Researcher: How can a small helical binder cover a surface where oily and aromatic side chains lie among charged and polar ones, which need partners once water is pushed away? That is the problem at this site on protocatechuate 3,4-dioxygenase subunit alpha from Spongiactinospora.

The target sequence is: MGALEGGATAATPTPSQTVGPFFGHALPYPEGPWAVPEDHPGAIELRGRVLDGAGVPVPDALLEICQPGIFGRCPTDPDGRYVFRTARPATYISMLVFARGLLKPVWTRVYLNDDDPFLATLDEPRRATLVARPEDGFYHFDVRLQGEGETVFLAV

The starting minibinder, 68 residues long, is: GKVDVDRILEAMAKGIEAIDPKDLERLKKVFGEEIFYQYYEIFKKALEDKDEEIIENMKTILEKLLNQ

Predicted starting complex, target first:
Amino acid sequence: MGALEGGATAATPTPSQTVGPFFGHALPYPEGPWAVPEDHPGAIELRGRVLDGAGVPVPDALLEICQPGIFGRCPTDPDGRYVFRTARPATYISMLVFARGLLKPVWTRVYLNDDDPFLATLDEPRRATLVARPEDGFYHFDVRLQGEGETVFLAV
Amino acid sequence: GKVDVDRILEAMAKGIEAIDPKDLERLKKVFGEEIFYQYYEIFKKALEDKDEEIIENMKTILEKLLNQ
Repeated sequence: MGALEGGATAATPTPSQTVGPFFGHALPYPEGPWAVPEDHPGAIELRGRVLDGAGVPVPDALLEICQPGIFGRCPTDPDGRYVFRTARPATYISMLVFARGLLKPVWTRVYLNDDDPFLATLDEPRRATLVARPEDGFYHFDVRLQGEGETVFLAV
Repeated sequence: GKVDVDRILEAMAKGIEAIDPKDLERLKKVFGEEIFYQYYEIFKKALEDKDEEIIENMKTILEKLLNQ
């Protein structure tokens, strides 16, 4: 992060490419990714990347997940990666993504299987963008903001 | 004590100017000023559209961010 005018914002740290990261004015916090305690029954980990239209990782995005009574917030790292620990959803995990270059945040859903009635309203390629892939010890879900394989985003 | 999220949501529904200045300052600090206004616009549209999923998500978000 190259310093520029980033430090000029009294409430935020100093950033670079323009610095600052888009979410430099939002407040990620250390416990944000851990939406439930480690010992929460049936807790899952959700991991993935935020990718732009060229498939390039987006290192200054901010993701937020929501389920009844549950909220998580995680910025992406330099390789565009995020992680959450959350409860297994009854239906889906609601996910909101903020990123530099988006005029508004984009809203999506993360499903752990493909049998939900909403998914049946989408053709196969679009449906697949909303279903997390089970891995060894976590679920994988990429957010593709634009281009080939663009994640389905819901109107807000 | 806990922040009364229902009161804040009620004020937000009436308009930005109806939000108590102390609450507005707190909201801007926890969300970030630009991010808060984006959430506010989402909330207002969800009220107009009666989108209960988004309204409930906003309530959960406020409860978690303001009472942590």

Modeller: The site is made of strands and the loops around them. Every structure and binding outcome here comes from computation, not measurement. Each round mutates the current lead and is compared with it.

Researcher: Would the binder with Glu33 to Lys and Leu65 to Ser be preferred over the start?

Modeller: No, neither is predicted to bind better, so the start stays. Position 33 in helix 3 only grazes the target's His25, and lysine finds no lasting partner. In helix 4, Ser65 trades leucine's packing against the target's Tyr29, Phe71 and Arg73 for a hydrogen bond to Arg73. Other contacts shift too, so gains and losses may cancel.

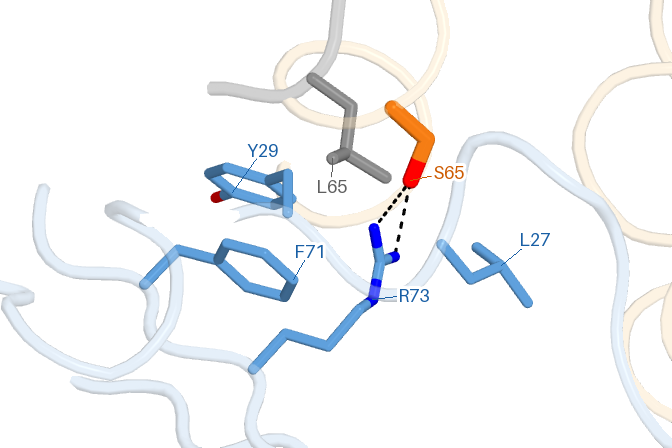
Leu65 to Ser, with the old side chain gray, the new one orange, and target residues Leu27, Tyr29, Phe71 and Arg73 blue. These views use one predicted model apiece and draw its polar contacts as dashes; the text counts only contacts that most of the models share.

Researcher: Weaker or stronger: the binder with Asp51 to Asn?

Modeller: Stronger in the prediction, and it becomes the current lead. This loop residue goes from no stable contact to brushing the target's Trp107, and the binder's Glu53 now rests against that ring too. Removing a negative charge near Glu53 may help it settle there.

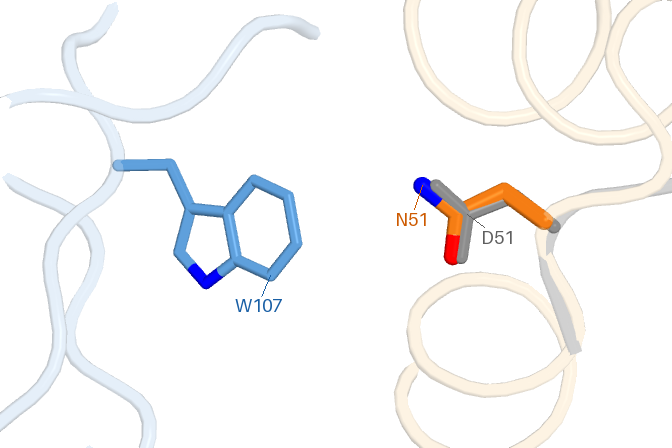
Asp51 to Asn, beside the target's Trp107.

Researcher: Would Glu34 to Tyr with Lys64 to Thr count as affinity maturation?

Modeller: No, modelled affinity stays flat, and neither is kept. Tyr34 in helix 3 reaches the target's Phe22 and His25, where glutamate has no steady contact. Thr64 in helix 4 stays against the target's Phe71 but loses lysine's hydrogen bond to the Gly69 backbone. One change may offset the other.

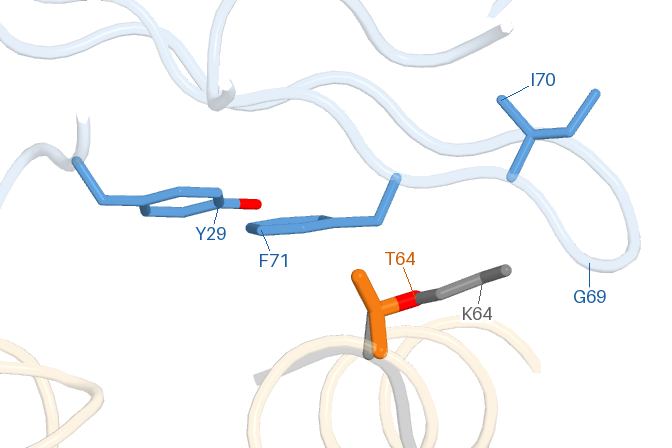
Lys64 to Thr, with target residues Tyr29, Gly69, Ile70 and Phe71.

Researcher: Does Lys64 to Arg improve or worsen binding?

Modeller: It worsens predicted binding, so lysine stays. Both side chains hydrogen-bond to the target's Gly69 backbone and lie against its Phe71, so the contacts don't explain the difference.

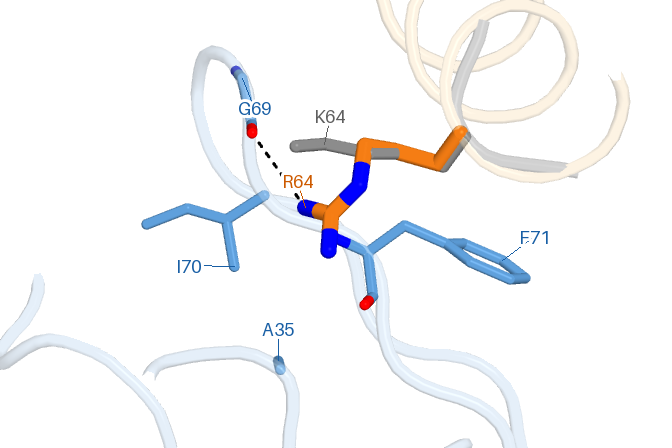
Lys64 to Arg, near the target's Gly69, Ile70 and Phe71.

Researcher: Quick check on Phe31 to Tyr with Ile42 to Ala: gain, loss or wash?

Modeller: A large predicted loss, and both are dropped. Position 31 in helix 2 goes from skimming the target's Leu27 and Arg73 to pressing on Arg73 and Phe98. Ala42 in helix 3 keeps the target's Pro105 but no longer reaches Leu96. The binder's Tyr39 also loses its hydrogen bond and packing with the target's Glu64, while the binder's Gln38 shifts from the target's Pro105 to Ala99 and Leu102. This round cannot divide the blame between the mutations.

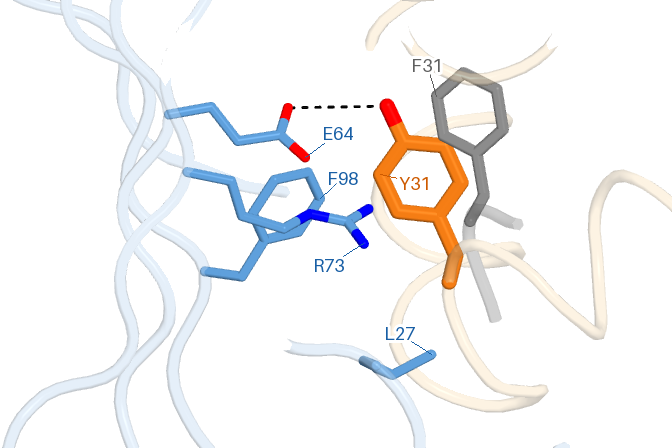
Phe31 to Tyr, among target residues Leu27, Glu64, Arg73 and Phe98.

Researcher: Would Thr60 to Gln be preferred over the current lead?

Modeller: No, the current lead is expected to bind far better. Thr60 in helix 4 sits against the target's Cys66 and Gly69. Glutamine instead meets the target's Pro68 and hydrogen-bonds to the Gly69 backbone. A compact side chain may fit here more easily than a long, flexible one, even one that adds a hydrogen bond.

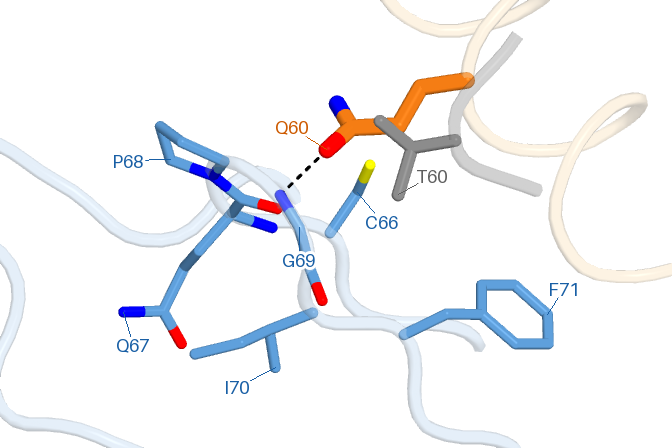
Thr60 to Gln, alongside the target's stretch from Cys66 to Phe71.

Researcher: Is the binder weaker or stronger with Gln38 to Asp?

Modeller: Much weaker by prediction, so glutamine stays. Gln38 in helix 3 lies against the target's Phe98 and Pro105. The variant cannot be placed reliably on the target, so its contacts are unknown. Aspartate is shorter and charged, which probably suits those nonpolar rings poorly.

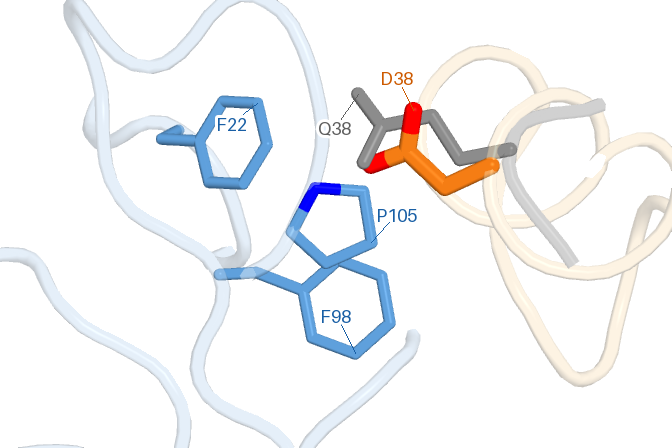
Gln38 to Asp, laid onto the earlier design's pose, with the target's Phe22, Phe98 and Pro105.

Researcher: Would Gly32 to Leu mature the affinity?

Modeller: No, computed affinity is about level, and glycine remains. Leucine reaches from a binder loop to the target's Phe22, Ala26 and Leu27, where glycine makes no lasting contact. The contacts don't reveal why that extra packing brings no benefit.

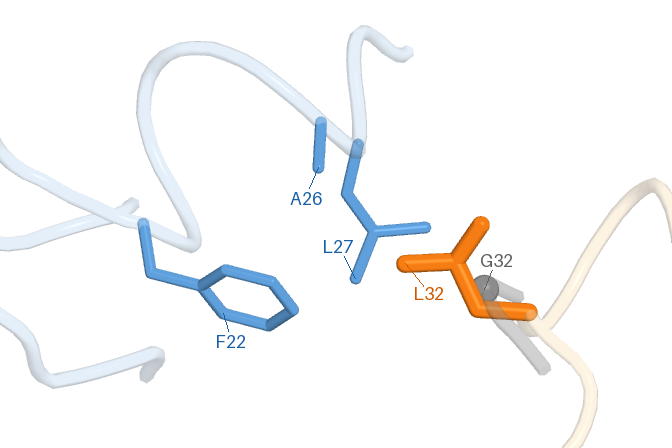
Gly32 to Leu, facing target residues Phe22, Ala26 and Leu27.

Researcher: Can you tell me whether Glu53 to Tyr improves or worsens binding?

Modeller: It worsens it sharply in the prediction and is discarded. Glu53 in helix 4 forms a salt bridge with the target's Arg109, hydrogen-bonds to Tyr92, and rests against Tyr92 and Trp107. No dependable bound arrangement emerges with tyrosine. Either its bulk or the missing charge could be responsible.

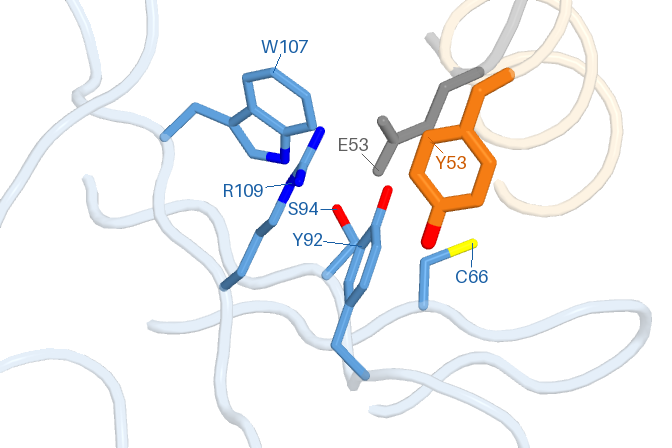
Glu53 to Tyr, with the target's Cys66, Tyr92, Ser94, Trp107 and Arg109.

Researcher: And Glu53 to Ala: gain, loss or wash?

Modeller: A large modelled loss, so Glu53 stays. Alanine can supply neither the salt bridge nor the hydrogen bond, and the binder's placement is again uncertain. Since a small residue also fails, bulk alone is an unlikely explanation.

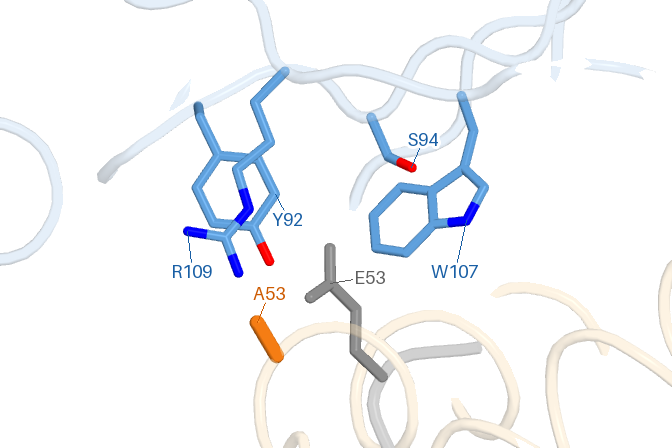
Glu53 to Ala, with the target's Tyr92, Ser94, Trp107 and Arg109.

Researcher: Would Ile42 to Val with Glu53 to Met be preferred for engaging the target?

Modeller: No, the current lead is predicted to bind far better and stays. The variant has no trustworthy docking. Valine shortens a side chain that touches the target's Leu96 and Pro105, while methionine offers roughly glutamate's length without its charge. Either could hurt, and their effects aren't separated.

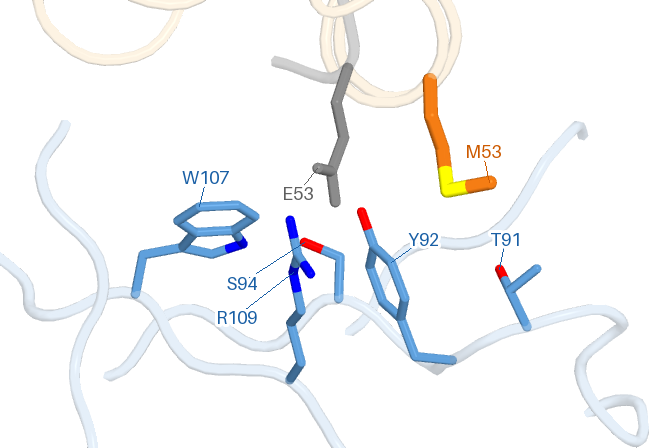
Glu53 to Met, near target residues Thr91, Tyr92, Ser94, Trp107 and Arg109.

Researcher: Weaker or stronger with Ile42 to Ala alone?

Modeller: Far weaker, as modelled, so it is rejected. No convincing complex forms, which suggests that the binder needs nonpolar bulk against the target's Leu96 and Pro105. This mutation could account for the earlier loss alongside Phe31 to Tyr, though that doesn't show the tyrosine is harmless.

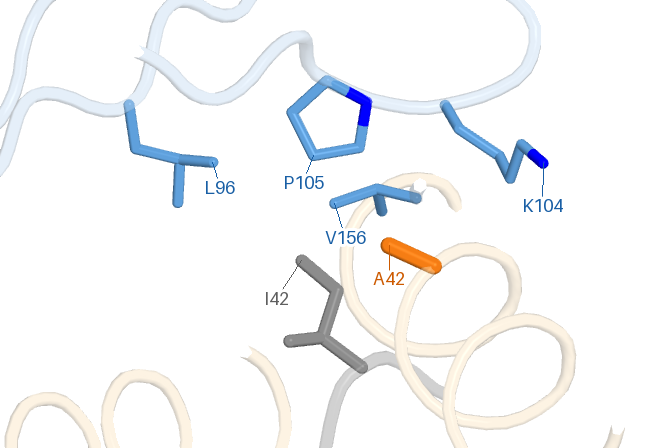
Ile42 to Ala, with the target's Leu96, Lys104, Pro105 and Val156.

Researcher: Would Ile42 to Leu with Ile61 to Arg be an affinity-maturing change?

Modeller: Yes, predicted affinity rises, and both enter the current lead. Leu42 keeps the target's Leu96 and exchanges Pro105 for Val156. Arg61 in helix 4 retains isoleucine's contact with the target's Phe71 and adds packing and a salt bridge with its Glu64. The binder's Thr60 loses touch with the target's Cys66. Pairing the charges is a plausible source of the gain, but neither mutation is tested alone.

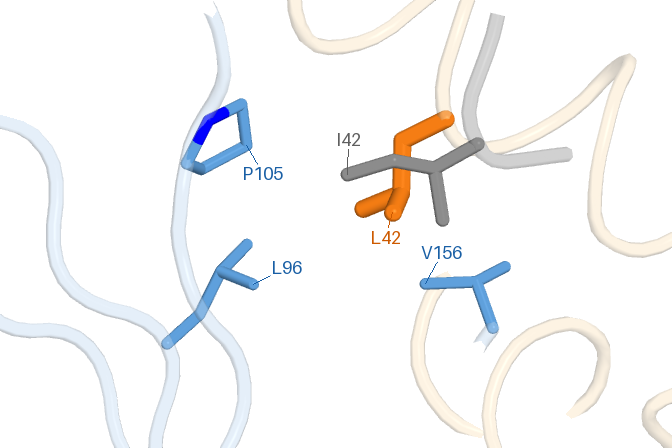
Ile42 to Leu, among target residues Leu96, Pro105 and Val156.

Researcher: Does Arg61 to Lys improve or worsen binding?

Modeller: Neither; it looks neutral in the prediction, and arginine stays. Lysine makes the same salt bridge with the target's Glu64 and also lies against Phe71. Either long, positively charged side chain seems to serve.

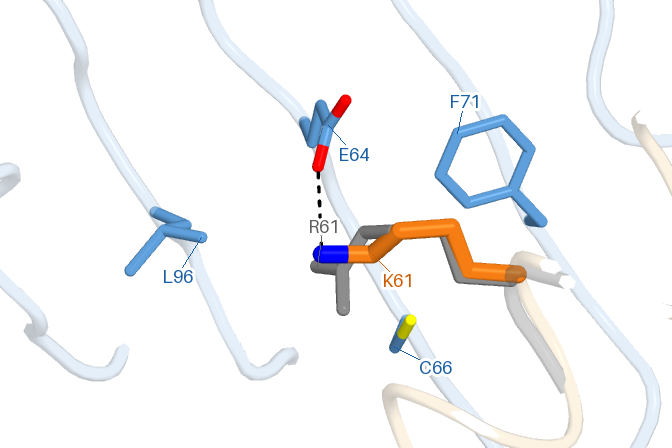
Arg61 to Lys, with the target's Glu64, Cys66, Phe71 and Leu96.

Researcher: Tyr39 to His: gain, loss or wash?

Modeller: A predicted gain, carried into the current lead. Tyr39 in helix 3 hydrogen-bonds to the target's Glu64 and Arg73 and leans on Glu64 and Phe98. Histidine keeps just the Glu64 hydrogen bond and the Phe98 packing. However, the binder's Phe31 backbone now bonds to the target's Arg73, and the binder's Ile35 reaches the target's Leu62. The smaller ring may let its neighbours seat more closely.

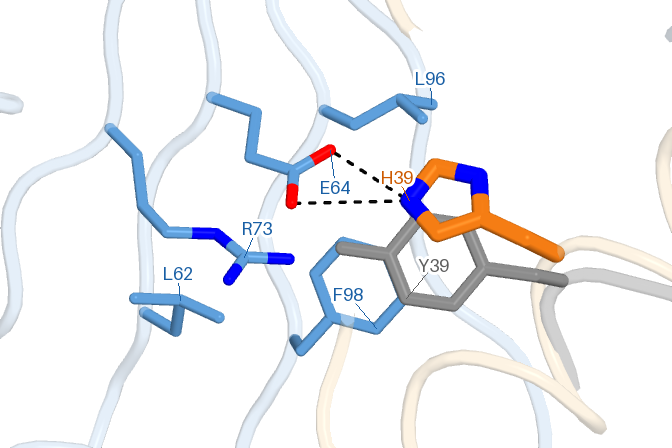
Tyr39 to His, with target residues Leu62, Glu64, Arg73, Leu96 and Phe98.

Researcher: Would Glu53 to Ser be preferred over that design?

Modeller: No, the current lead is expected to bind far better. Its Glu53 now hydrogen-bonds to the target's Ser94 as well as Tyr92, and keeps its packing and the Arg109 salt bridge. Serine only grazes the target's Tyr92 and Trp107. Polarity alone seems insufficient without glutamate's reach and charge.

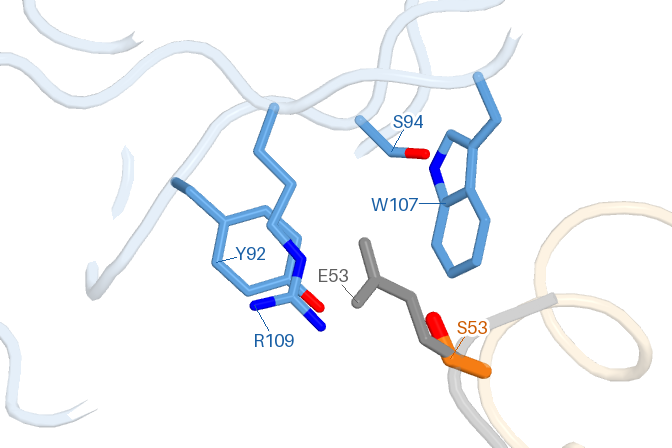
Glu53 to Ser, beside the target's Tyr92, Ser94, Trp107 and Arg109.

Researcher: Weaker or stronger: Lys29 to Ile with Leu65 to Trp?

Modeller: Weaker by computation, and neither is kept. Position 29 in helix 2 hardly meets the target's Pro28 with either residue. Trp65 keeps leucine's contacts with the target's Tyr29 and Phe71 and adds Arg73. Those contacts don't account for the loss, which could come from either mutation.

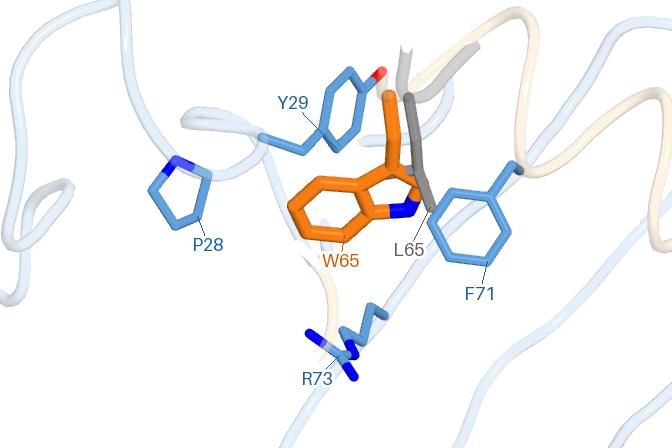
Leu65 to Trp, with target residues Pro28, Tyr29, Phe71 and Arg73.

Researcher: Would Ile35 to Leu mature the affinity?

Modeller: No, predicted affinity stays flat, and isoleucine remains. From helix 3, both side chains nestle against the target's Phe23, Leu62 and Phe98. This hydrophobic patch appears to accept either shape.

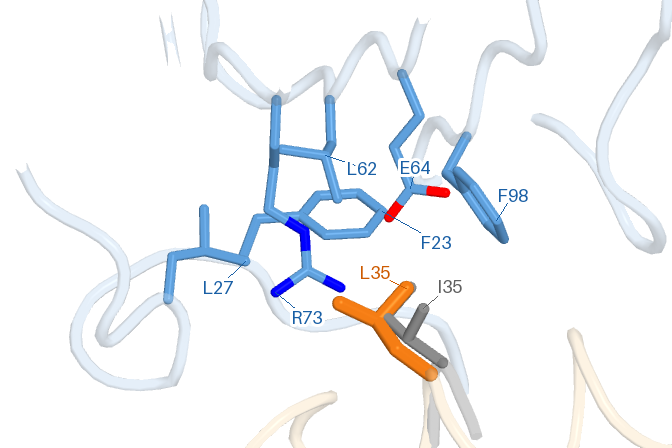
Ile35 to Leu, among the target's Phe23, Leu27, Leu62, Glu64, Arg73 and Phe98.

Researcher: Which design comes out best overall?

Modeller: The one carrying Asp51 to Asn, Ile42 to Leu, Ile61 to Arg and Tyr39 to His. It is predicted to bind far better than the start, and its interface is modelled with confidence.

Its sequence is: GKVDVDRILEAMAKGIEAIDPKDLERLKKVFGEEIFYQHYELFKKALEDKNEEIIENMKTRLEKLLNQ

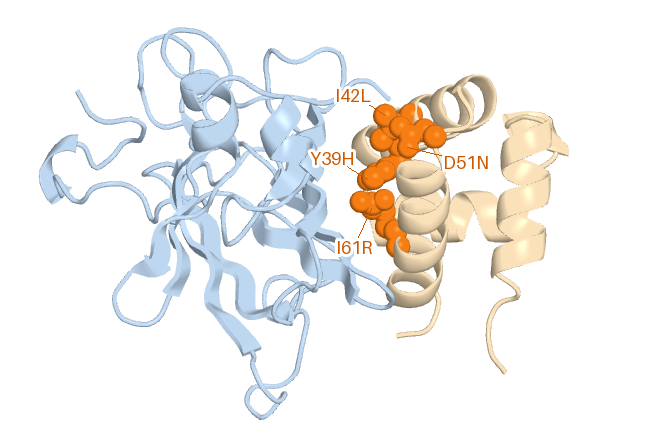
The whole final complex, with the target pale blue, the binder pale orange, and side chains that differ from the start as orange spheres.

Researcher: So what does this target want from a binder?

Modeller: The predictions favor an interface carried mainly by helices 3 and 4, with partners for the target's charges and well-fitted packing around them. The clearest preference is glutamate at binder position 53, facing the target's Arg109, Tyr92 and Ser94. Nearby, binder position 51 does better with neutral asparagine than with aspartate. For the target's Glu64, the favored partners are histidine at binder position 39 and arginine or lysine at 61, although the gain at 61 is not separated from that of Leu42.

For packing, they favor isoleucine or leucine at binder position 35, glutamine at 38 against the target's Phe98 and Pro105, and a leucine-sized residue at 42 against its Leu96. Near the target's Gly69 and Phe71, they support keeping the binder's Thr60 and Lys64.

In the binder, they argue against replacing Glu53, shrinking position 42 to alanine, or putting aspartate at 38, glutamine at 60 or arginine at 64. Extra contact, such as leucine makes at 32, does not by itself improve predicted binding, so matching size and charge at the central positions comes first.